# Editing an antibody against a thioesterase domain

A lone tyrosine sits on the helical face of this site, near a phenylalanine and a valine, with strands alongside and an acidic loop beyond. The target is a thioesterase domain-containing protein from Hyphomicrobiales, possibly just one domain of it, and the binder is an antibody Fv.

Target: MGIVHGGWLLTFADYCLFVTARTASDPDEIVTISMNSEFVGMTFPSQRVEAKAEIVRAGRSLIFVRGLVSGLKGPILNFSGVAKVVPNKKISP

Starting Fv: VH: EVQLVESGGGLVQPGGSLRLSCAASEFTLSNYPMSWVRQAPGKGLEWVSVIFLLNLIFYADSVKGRFTISRDSSKNTLYLQMNSLRAEDTAVYYCARNDGFNRFDYWGQGTLVTVSS VL: DIQMTQPPSPLFASVGDRVTITCRASQSIRRRVAWYQQKPGKAPKLLIYKANELQSGVPSRFSGSGSETEFTLTISSLQPDDFATYYCQQYFGVKTTFGQGTKVEIK

This is the structural model for those sequences.
Amino acid sequence: MGIVHGGWLLTFADYCLFVTARTASDPDEIVTISMNSEFVGMTFPSQRVEAKAEIVRAGRSLIFVRGLVSGLKGPILNFSGVAKVVPNKKISP
Amino acid sequence: EVQLVESGGGLVQPGGSLRLSCAASEFTLSNYPMSWVRQAPGKGLEWVSVIFLLNLIFYADSVKGRFTISRDSSKNTLYLQMNSLRAEDTAVYYCARNDGFNRFDYWGQGTLVTVSS
Amino acid sequence: DIQMTQPPSPLFASVGDRVTITCRASQSIRRRVAWYQQKPGKAPKLLIYKANELQSGVPSRFSGSGSETEFTLTISSLQPDDFATYYCQQYFGVKTTFGQGTKVEIK
Repeated sequence: MGIVHGGWLLTFADYCLFVTARTASDPDEIVTISMNSEFVGMTFPSQRVEAKAEIVRAGRSLIFVRGLVSGLKGPILNFSGVAKVVPNKKISP
Repeated sequence: EVQLVESGGGLVQPGGSLRLSCAASEFTLSNYPMSWVRQAPGKGLEWVSVIFLLNLIFYADSVKGRFTISRDSSKNTLYLQMNSLRAEDTAVYYCARNDGFNRFDYWGQGTLVTVSS
Repeated sequence: DIQMTQPPSPLFASVGDRVTITCRASQSIRRRVAWYQQKPGKAPKLLIYKANELQSGVPSRFSGSGSETEFTLTISSLQPDDFATYYCQQYFGVKTTFGQGTKVEIK
């Protein structure tokens, strides 16, 4: 089985968490501070995967997200995580 | 100035396929999330799909399994492959740049897709 | 999916009027609402985001308010250039949705 599939899936899930949480952090940026995951299925090289994610709660400084990565045969990775809102400094062009 | 130009629209029968293109200029398309938004004649706006960096892709439920969003960085072009077309897919299809917060700061002028017998 | 509801079109108004357009979300979306202006044959233009923040280059006669489920777009003194259709957008999460649009027409 591919030796980096698990790591890539975690990177993919973290990015999914990032893009989802960022919709609630405007204009501030975010960083992932924790993520929990369960590998519940297998994937193969070149298999397309899909993700679903939702905001569970968006507070002033913390945004909670949960999601699922799926492939052709069903769920692959269940995840949840927390993003921290990072106060944004004005940046000149 | 930032420009997005859609093409590939036309008349197609139900069950048919069509591929839309969106050529970007004055910015690197692969550095921004990109979306398709459609508008049926005389109706409102409906989000269709988004492609983020790392090819993270989301679809509206109404098109999932039938439409495929993709891009070609070498051509600075976004695509929408539409299969198994239905009458309700008839719309002007807009290519839109996502500002990173899921709002659309630049739009093309749209290309019309008509699905009719 | 989160539904966005706008009142039926058209809304008739005269130049100089204060115009208020409302938008309701089917669940709380905090302040994650954007407003777009669309003129016939043209693409939409982003006006307001985060319920009340003006996009760069948008005239100050446009303002927005609201939170949770109820939102408004206000044009303090309608100008000839403001006759258009206005859409609200929720962007709470990745799957975004728009209201049906409210067309502002000359009385």

All structures and outcomes here are computed, and none has been confirmed by experiment. H: and L: mark the antibody's heavy and light chains, each numbered sequentially, and unprefixed residues belong to the target.

At the start, CDR-H2 covers Phe12, Tyr15 and Val19, CDR-H3 meets Arg22 and Asp26, and the light chain lies along Thr23, Ala24 and Ala58. Each variant is made from, and compared with, the best design so far.

## L:arginine 32 to leucine, L:tyrosine 91 to leucine

This variant is expected to be a weaker binder. L:Arg32 in CDR-L1 hydrogen-bonds to the backbone of Thr23 and Ala24, which a leucine side chain cannot do, while L:Tyr91 in CDR-L3 only grazes the target. The variant has no reliable placement, so that explanation is tentative.

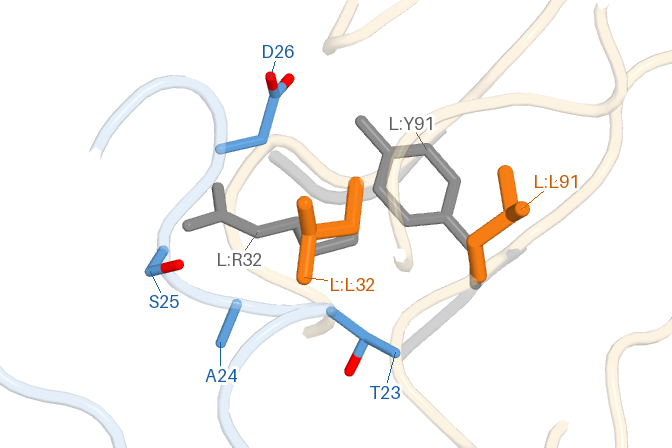
Leucines at L:32 and L:91 near Thr23 to Asp26, with old side chains gray, new ones orange and target residues blue. The close-ups each come from a single predicted structure, whose polar contacts are dashed; only those that persist from model to model count as bonds in the text.

## H:leucine 56 to phenylalanine, L:tyrosine 91 to leucine, L:glycine 93 to leucine

A much weaker binder is expected. H:Leu56 in CDR-H2 rests against Phe12, Tyr15, Cys16 and Val19, and the backbone of L:Gly93 in CDR-L3 bonds to Thr23. Added bulk could disturb either spot, but the new arrangement is too uncertain to say.

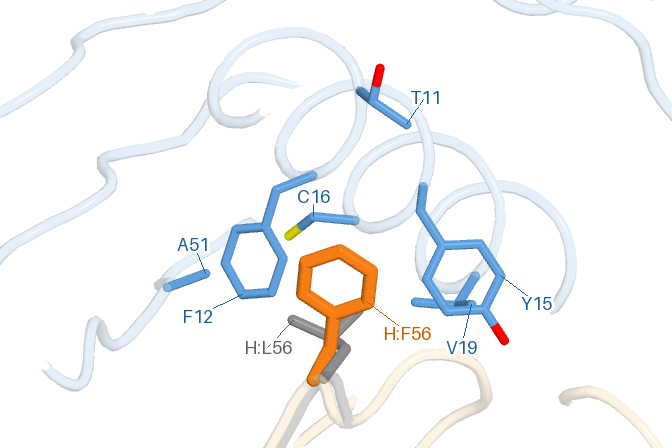
H:leucine 56 to phenylalanine beside Phe12, Tyr15, Cys16 and Val19.

## H:phenylalanine 52 to valine, L:arginine 30 to isoleucine, L:glycine 93 to asparagine

Here too the expectation is a much weaker binder. Valine shrinks the CDR-H2 side chain covering Tyr15 and Val19, and isoleucine cannot reproduce CDR-L1's hydrogen bond from L:Arg30 to the Ala58 backbone. No dependable complex emerges to separate these effects from the loss of glycine.

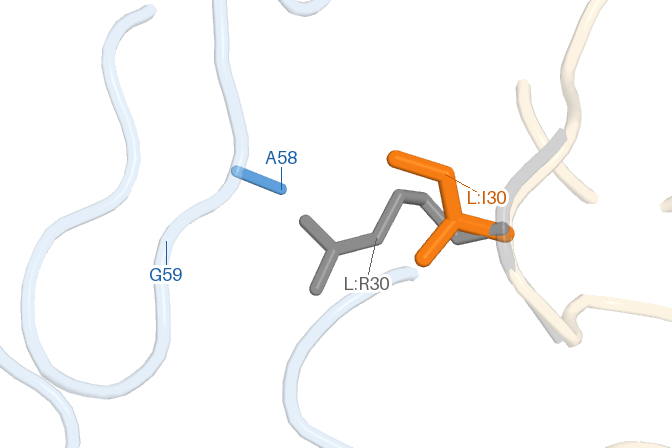
L:arginine 30 to isoleucine near Ala58 and Gly59.

## H:phenylalanine 52 to leucine, H:glycine 100 to aspartate, L:arginine 32 to glutamate

This combination is expected to be a much weaker binder. H:52 loses its ring, and H:100 in CDR-H3, which only brushes Arg22, gains a charge. Glutamate at L:32 might be repelled by backbone carbonyls and nearby Asp26, though the variant's position is unresolved.

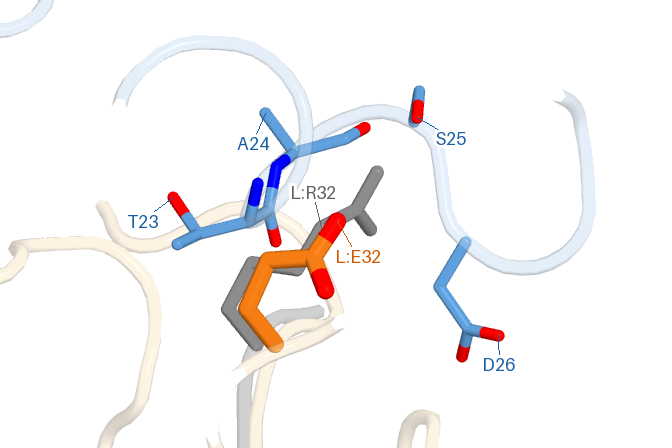
L:arginine 32 to glutamate near Thr23, Ala24 and Asp26.

## H:leucine 56 to tryptophan, L:arginine 30 to lysine, L:valine 94 to leucine

This variant is expected to be a stronger binder, and all three edits carry forward. H:Trp56 keeps Phe12, Cys16 and Val19, gives up Tyr15, and reaches Ala51 and Ala53 on the strand, hydrogen-bonding to the Ala51 backbone. An indole suits a nonpolar surface edged by a carbonyl.

L:Lys30 loses arginine's hold on Ala58, and L:Leu94 in CDR-L3 only skims Thr20, where valine packed. Tryptophan is thus the likeliest contributor, although no variant isolates it.

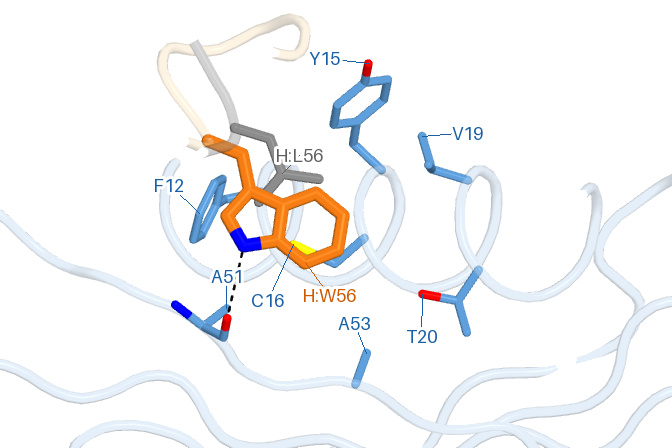
H:leucine 56 to tryptophan among Phe12, Cys16, Val19, Ala51 and Ala53.

## H:arginine 103 to tyrosine

The edit is expected to give a weaker binder. H:Arg103 in CDR-H3 forms a salt bridge with Asp26, whereas tyrosine finds no lasting contact. L:Lys50 in CDR-L2 also loses its bond to the Asp26 backbone. The acidic loop appears to prefer a positive partner.

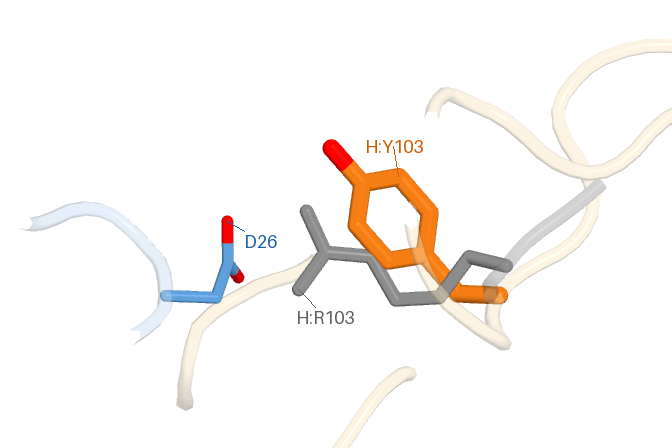
H:arginine 103 to tyrosine near Asp26.

## H:leucine 53 to glycine, L:phenylalanine 92 to tyrosine

Together these are expected to make a much weaker binder. H:Leu53 lies against Tyr15 and bonds to it through its backbone, while L:Phe92 in CDR-L3 now hardly reaches Thr23. Glycine may remove packing and loosen CDR-H2, but without a trustworthy placement neither edit can be blamed.

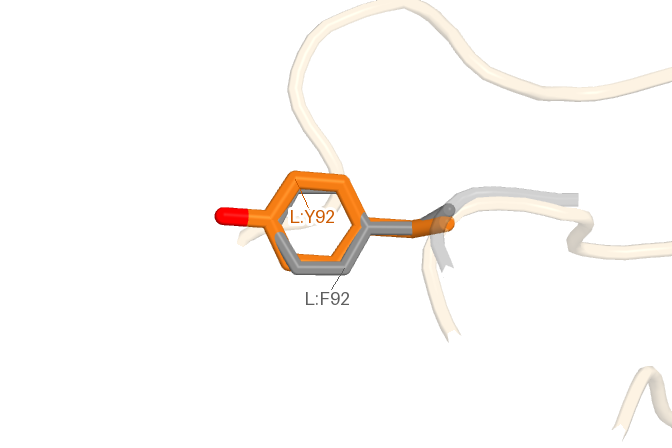
L:phenylalanine 92 to tyrosine, with no target residue close enough to draw.

## L:arginine 32 to lysine

Lysine is expected to make a stronger binder, and it joins the best design so far. Where arginine bonded to the Thr23 backbone, lysine bonds to those of Arg22 and Ser25 and forms a salt bridge with Asp28. Its compact ammonium group plausibly fits better among the carbonyls at the helix end.

The neighbors shift too: H:Arg103 trades Asp26 for Asp28, and L:Lys30 gains a bond to the Ala24 backbone.

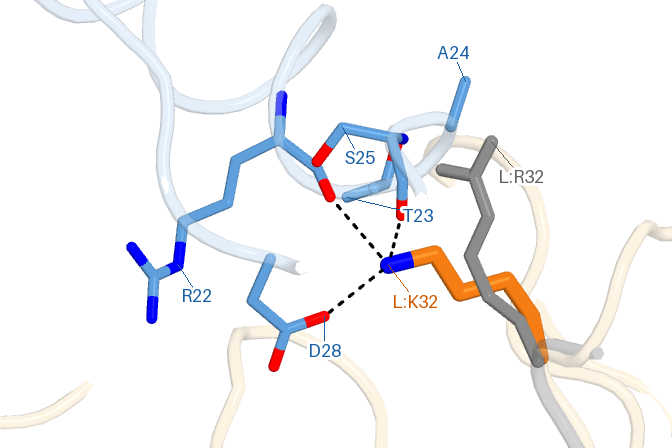
L:arginine 32 to lysine beside Arg22, Ser25 and Asp28.

## L:phenylalanine 92 to alanine

A weaker binder is expected. The ring now rests on Ala24, while alanine scarcely reaches Thr23. L:Lys30 also loses its contacts with Ala24 and Asp26, suggesting that the ring helps position CDR-L1.

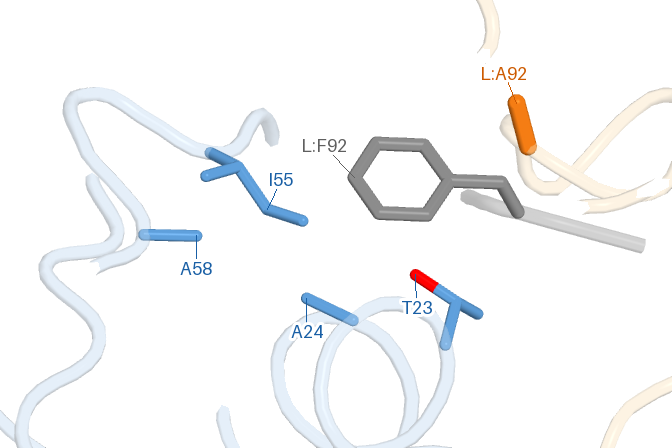
L:phenylalanine 92 to alanine near Thr23 and Ala24.

## H:phenylalanine 52 to tyrosine

This variant is expected to bind about as well, so phenylalanine stays. Both rings cover Tyr15 and Val19, and the hydroxyl finds no target partner. Elsewhere L:Leu94 gains Val19, while L:Gly93 loses its bonds to Thr23.

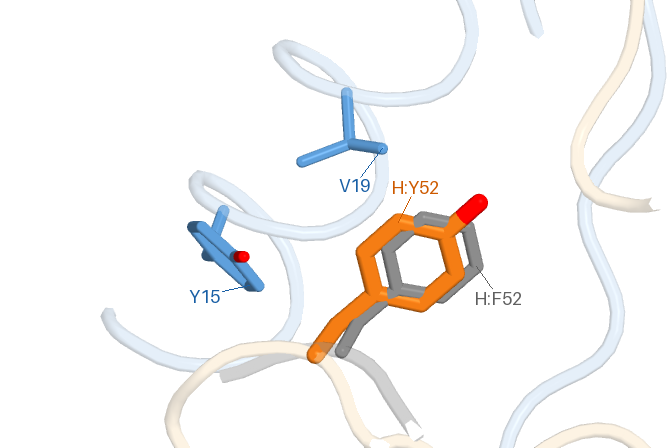
H:phenylalanine 52 to tyrosine against Tyr15 and Val19.

## H:leucine 53 to proline

Predicted binding is essentially unchanged, and leucine is retained. Proline still lies against Tyr15 but loses the backbone hydrogen bond, which suggests that bond is dispensable when packing remains.

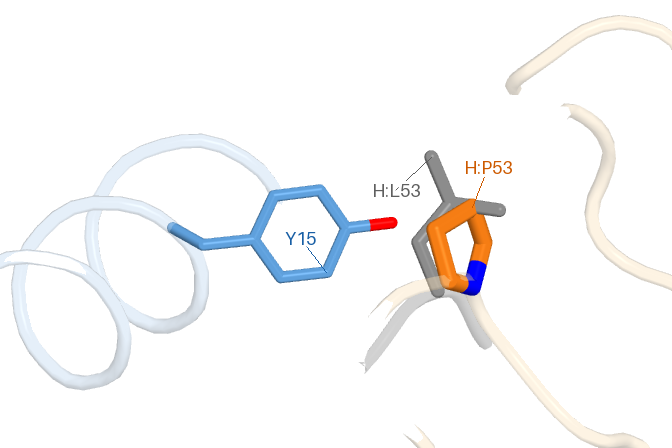
H:leucine 53 to proline beside Tyr15.

## H:phenylalanine 52 to methionine, L:phenylalanine 92 to isoleucine

The pair is expected to yield a weaker binder. Methionine keeps Tyr15 and Val19, but isoleucine leaves Ala24, and the bridge from H:Arg103 to Asp28 disappears. This resembles the alanine result at L:92, although methionine may contribute.

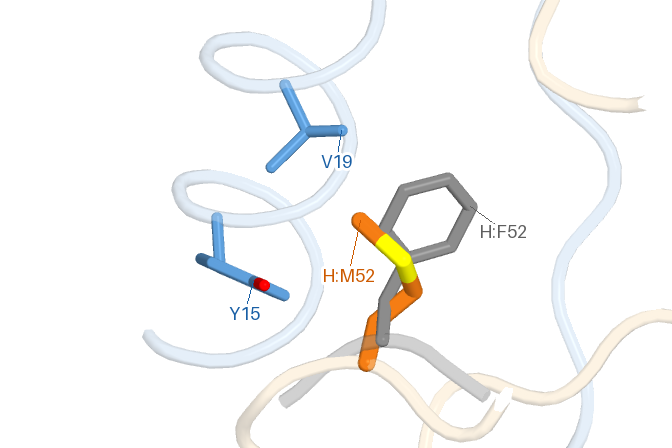
H:phenylalanine 52 to methionine against Tyr15 and Val19.

## L:glycine 93 to threonine

With threonine, the Fv is expected to be a weaker binder. Glycine's backbone hydrogen-bonds to Thr23, while threonine holds no consistent contact, and L:Lys30 slips off Ala24 and Asp26. A side chain here probably obstructs the loop's close approach.

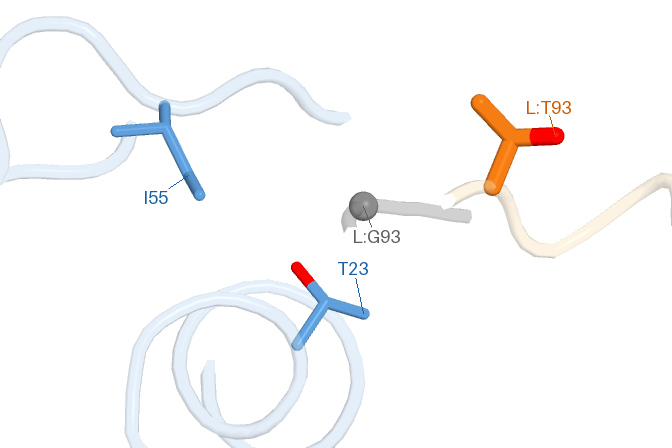
L:glycine 93 to threonine near Thr23 and Ile55.

## L:tyrosine 91 to lysine, L:phenylalanine 92 to methionine, L:leucine 94 to methionine

These CDR-L3 edits are expected to produce a weaker binder. L:Lys91 grazes Thr23 as tyrosine did, and L:Met94 keeps Thr20 while exchanging Ala53 for Val19 and Thr23. L:Met92 abandons Ala24, again making the missing ring a suspect.

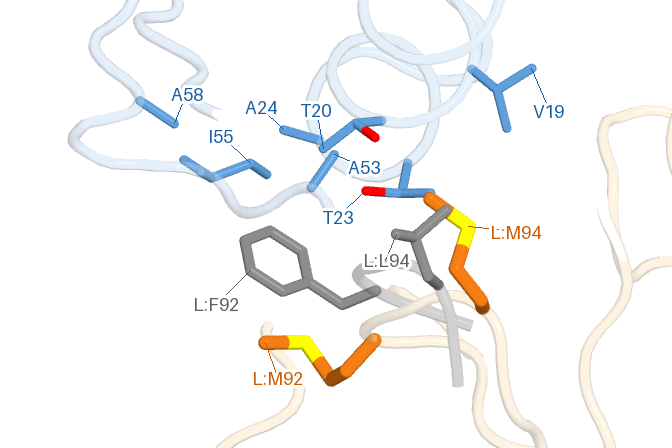
Methionines at L:92 and L:94 near Val19, Thr20, Thr23 and Ala24.

## H:tryptophan 56 to isoleucine, L:glycine 93 to asparagine

The variant is expected to be a much weaker binder. Isoleucine lacks tryptophan's reach and its hydrogen-bond donor for Ala51, and asparagine may crowd the approach to Thr23. Both explanations are inferences, since the variant cannot be placed with confidence.

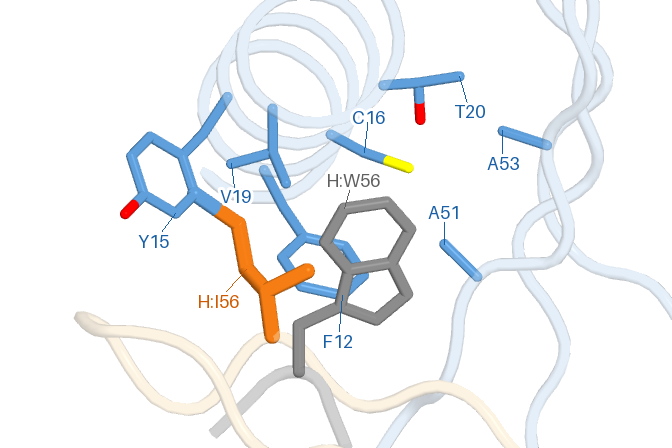
H:tryptophan 56 to isoleucine near Phe12, Val19, Ala51 and Ala53.

## H:phenylalanine 58 to tyrosine, H:glycine 100 to aspartate

A stronger binder is expected, and both edits are kept. In CDR-H2, H:Phe58 only brushes Ala51, whereas tyrosine hydrogen-bonds to the Ala53 backbone. H:Asp100 forms a salt bridge with Arg22, where glycine had no stable contact. H:Trp56 also picks up Tyr15, though H:Arg103 loses its bridge to Asp28.

Either edit could account for the gain. Aspartate's earlier appearance in a losing combination shows why grouped edits are hard to judge individually.

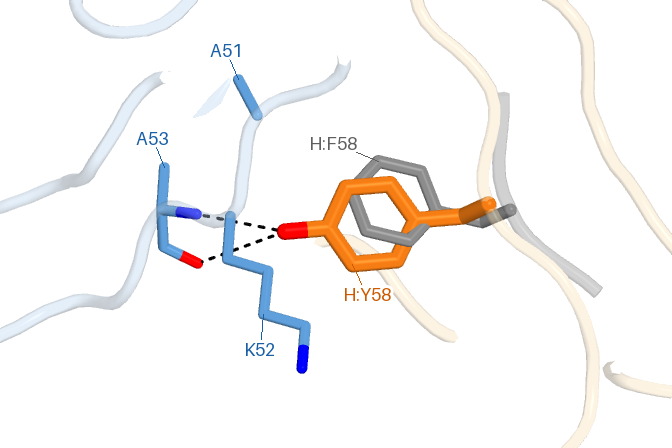
H:phenylalanine 58 to tyrosine beside Ala51, Lys52 and Ala53.

## The resulting design

That last variant is the overall best, with a confidently modelled interface, and is expected to be a much stronger binder than the start. It carries H:Trp56, H:Tyr58, H:Asp100, L:Lys30, L:Lys32 and L:Leu94.

Final Fv: VH: EVQLVESGGGLVQPGGSLRLSCAASEFTLSNYPMSWVRQAPGKGLEWVSVIFLLNWIYYADSVKGRFTISRDSSKNTLYLQMNSLRAEDTAVYYCARNDDFNRFDYWGQGTLVTVSS VL: DIQMTQPPSPLFASVGDRVTITCRASQSIKRKVAWYQQKPGKAPKLLIYKANELQSGVPSRFSGSGSETEFTLTISSLQPDDFATYYCQQYFGLKTTFGQGTKVEIK

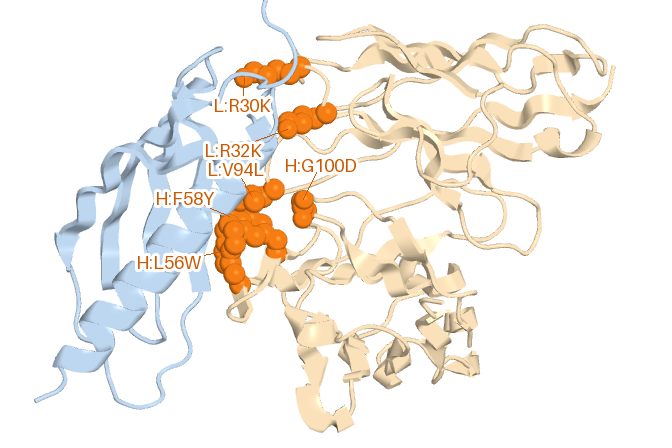
The final complex, with the target pale blue, the binder pale orange and side chains that differ from the start as orange spheres.

## What this target wants

On the nonpolar face around Phe12, Tyr15 and Val19, the predictions favor an aromatic ring at H:52, leucine or proline at H:53, and tryptophan at H:56. Donors at H:56 and H:58 suit the strand backbone at Ala51 and Ala53.

They also favor matched charges: aspartate at H:100 for Arg22, and positive residues around Asp26 and Asp28, especially lysine at L:32, supported by L:Arg31 and L:Lys50. At Thr23 and Ala24, they favor phenylalanine at L:92 followed by glycine at L:93.

The predictions argue against a side chain at L:93, a nonaromatic residue at L:92 and tyrosine at H:103. On evidence from combined edits only, they also discourage shrinking H:56 or removing the positive charge at L:32.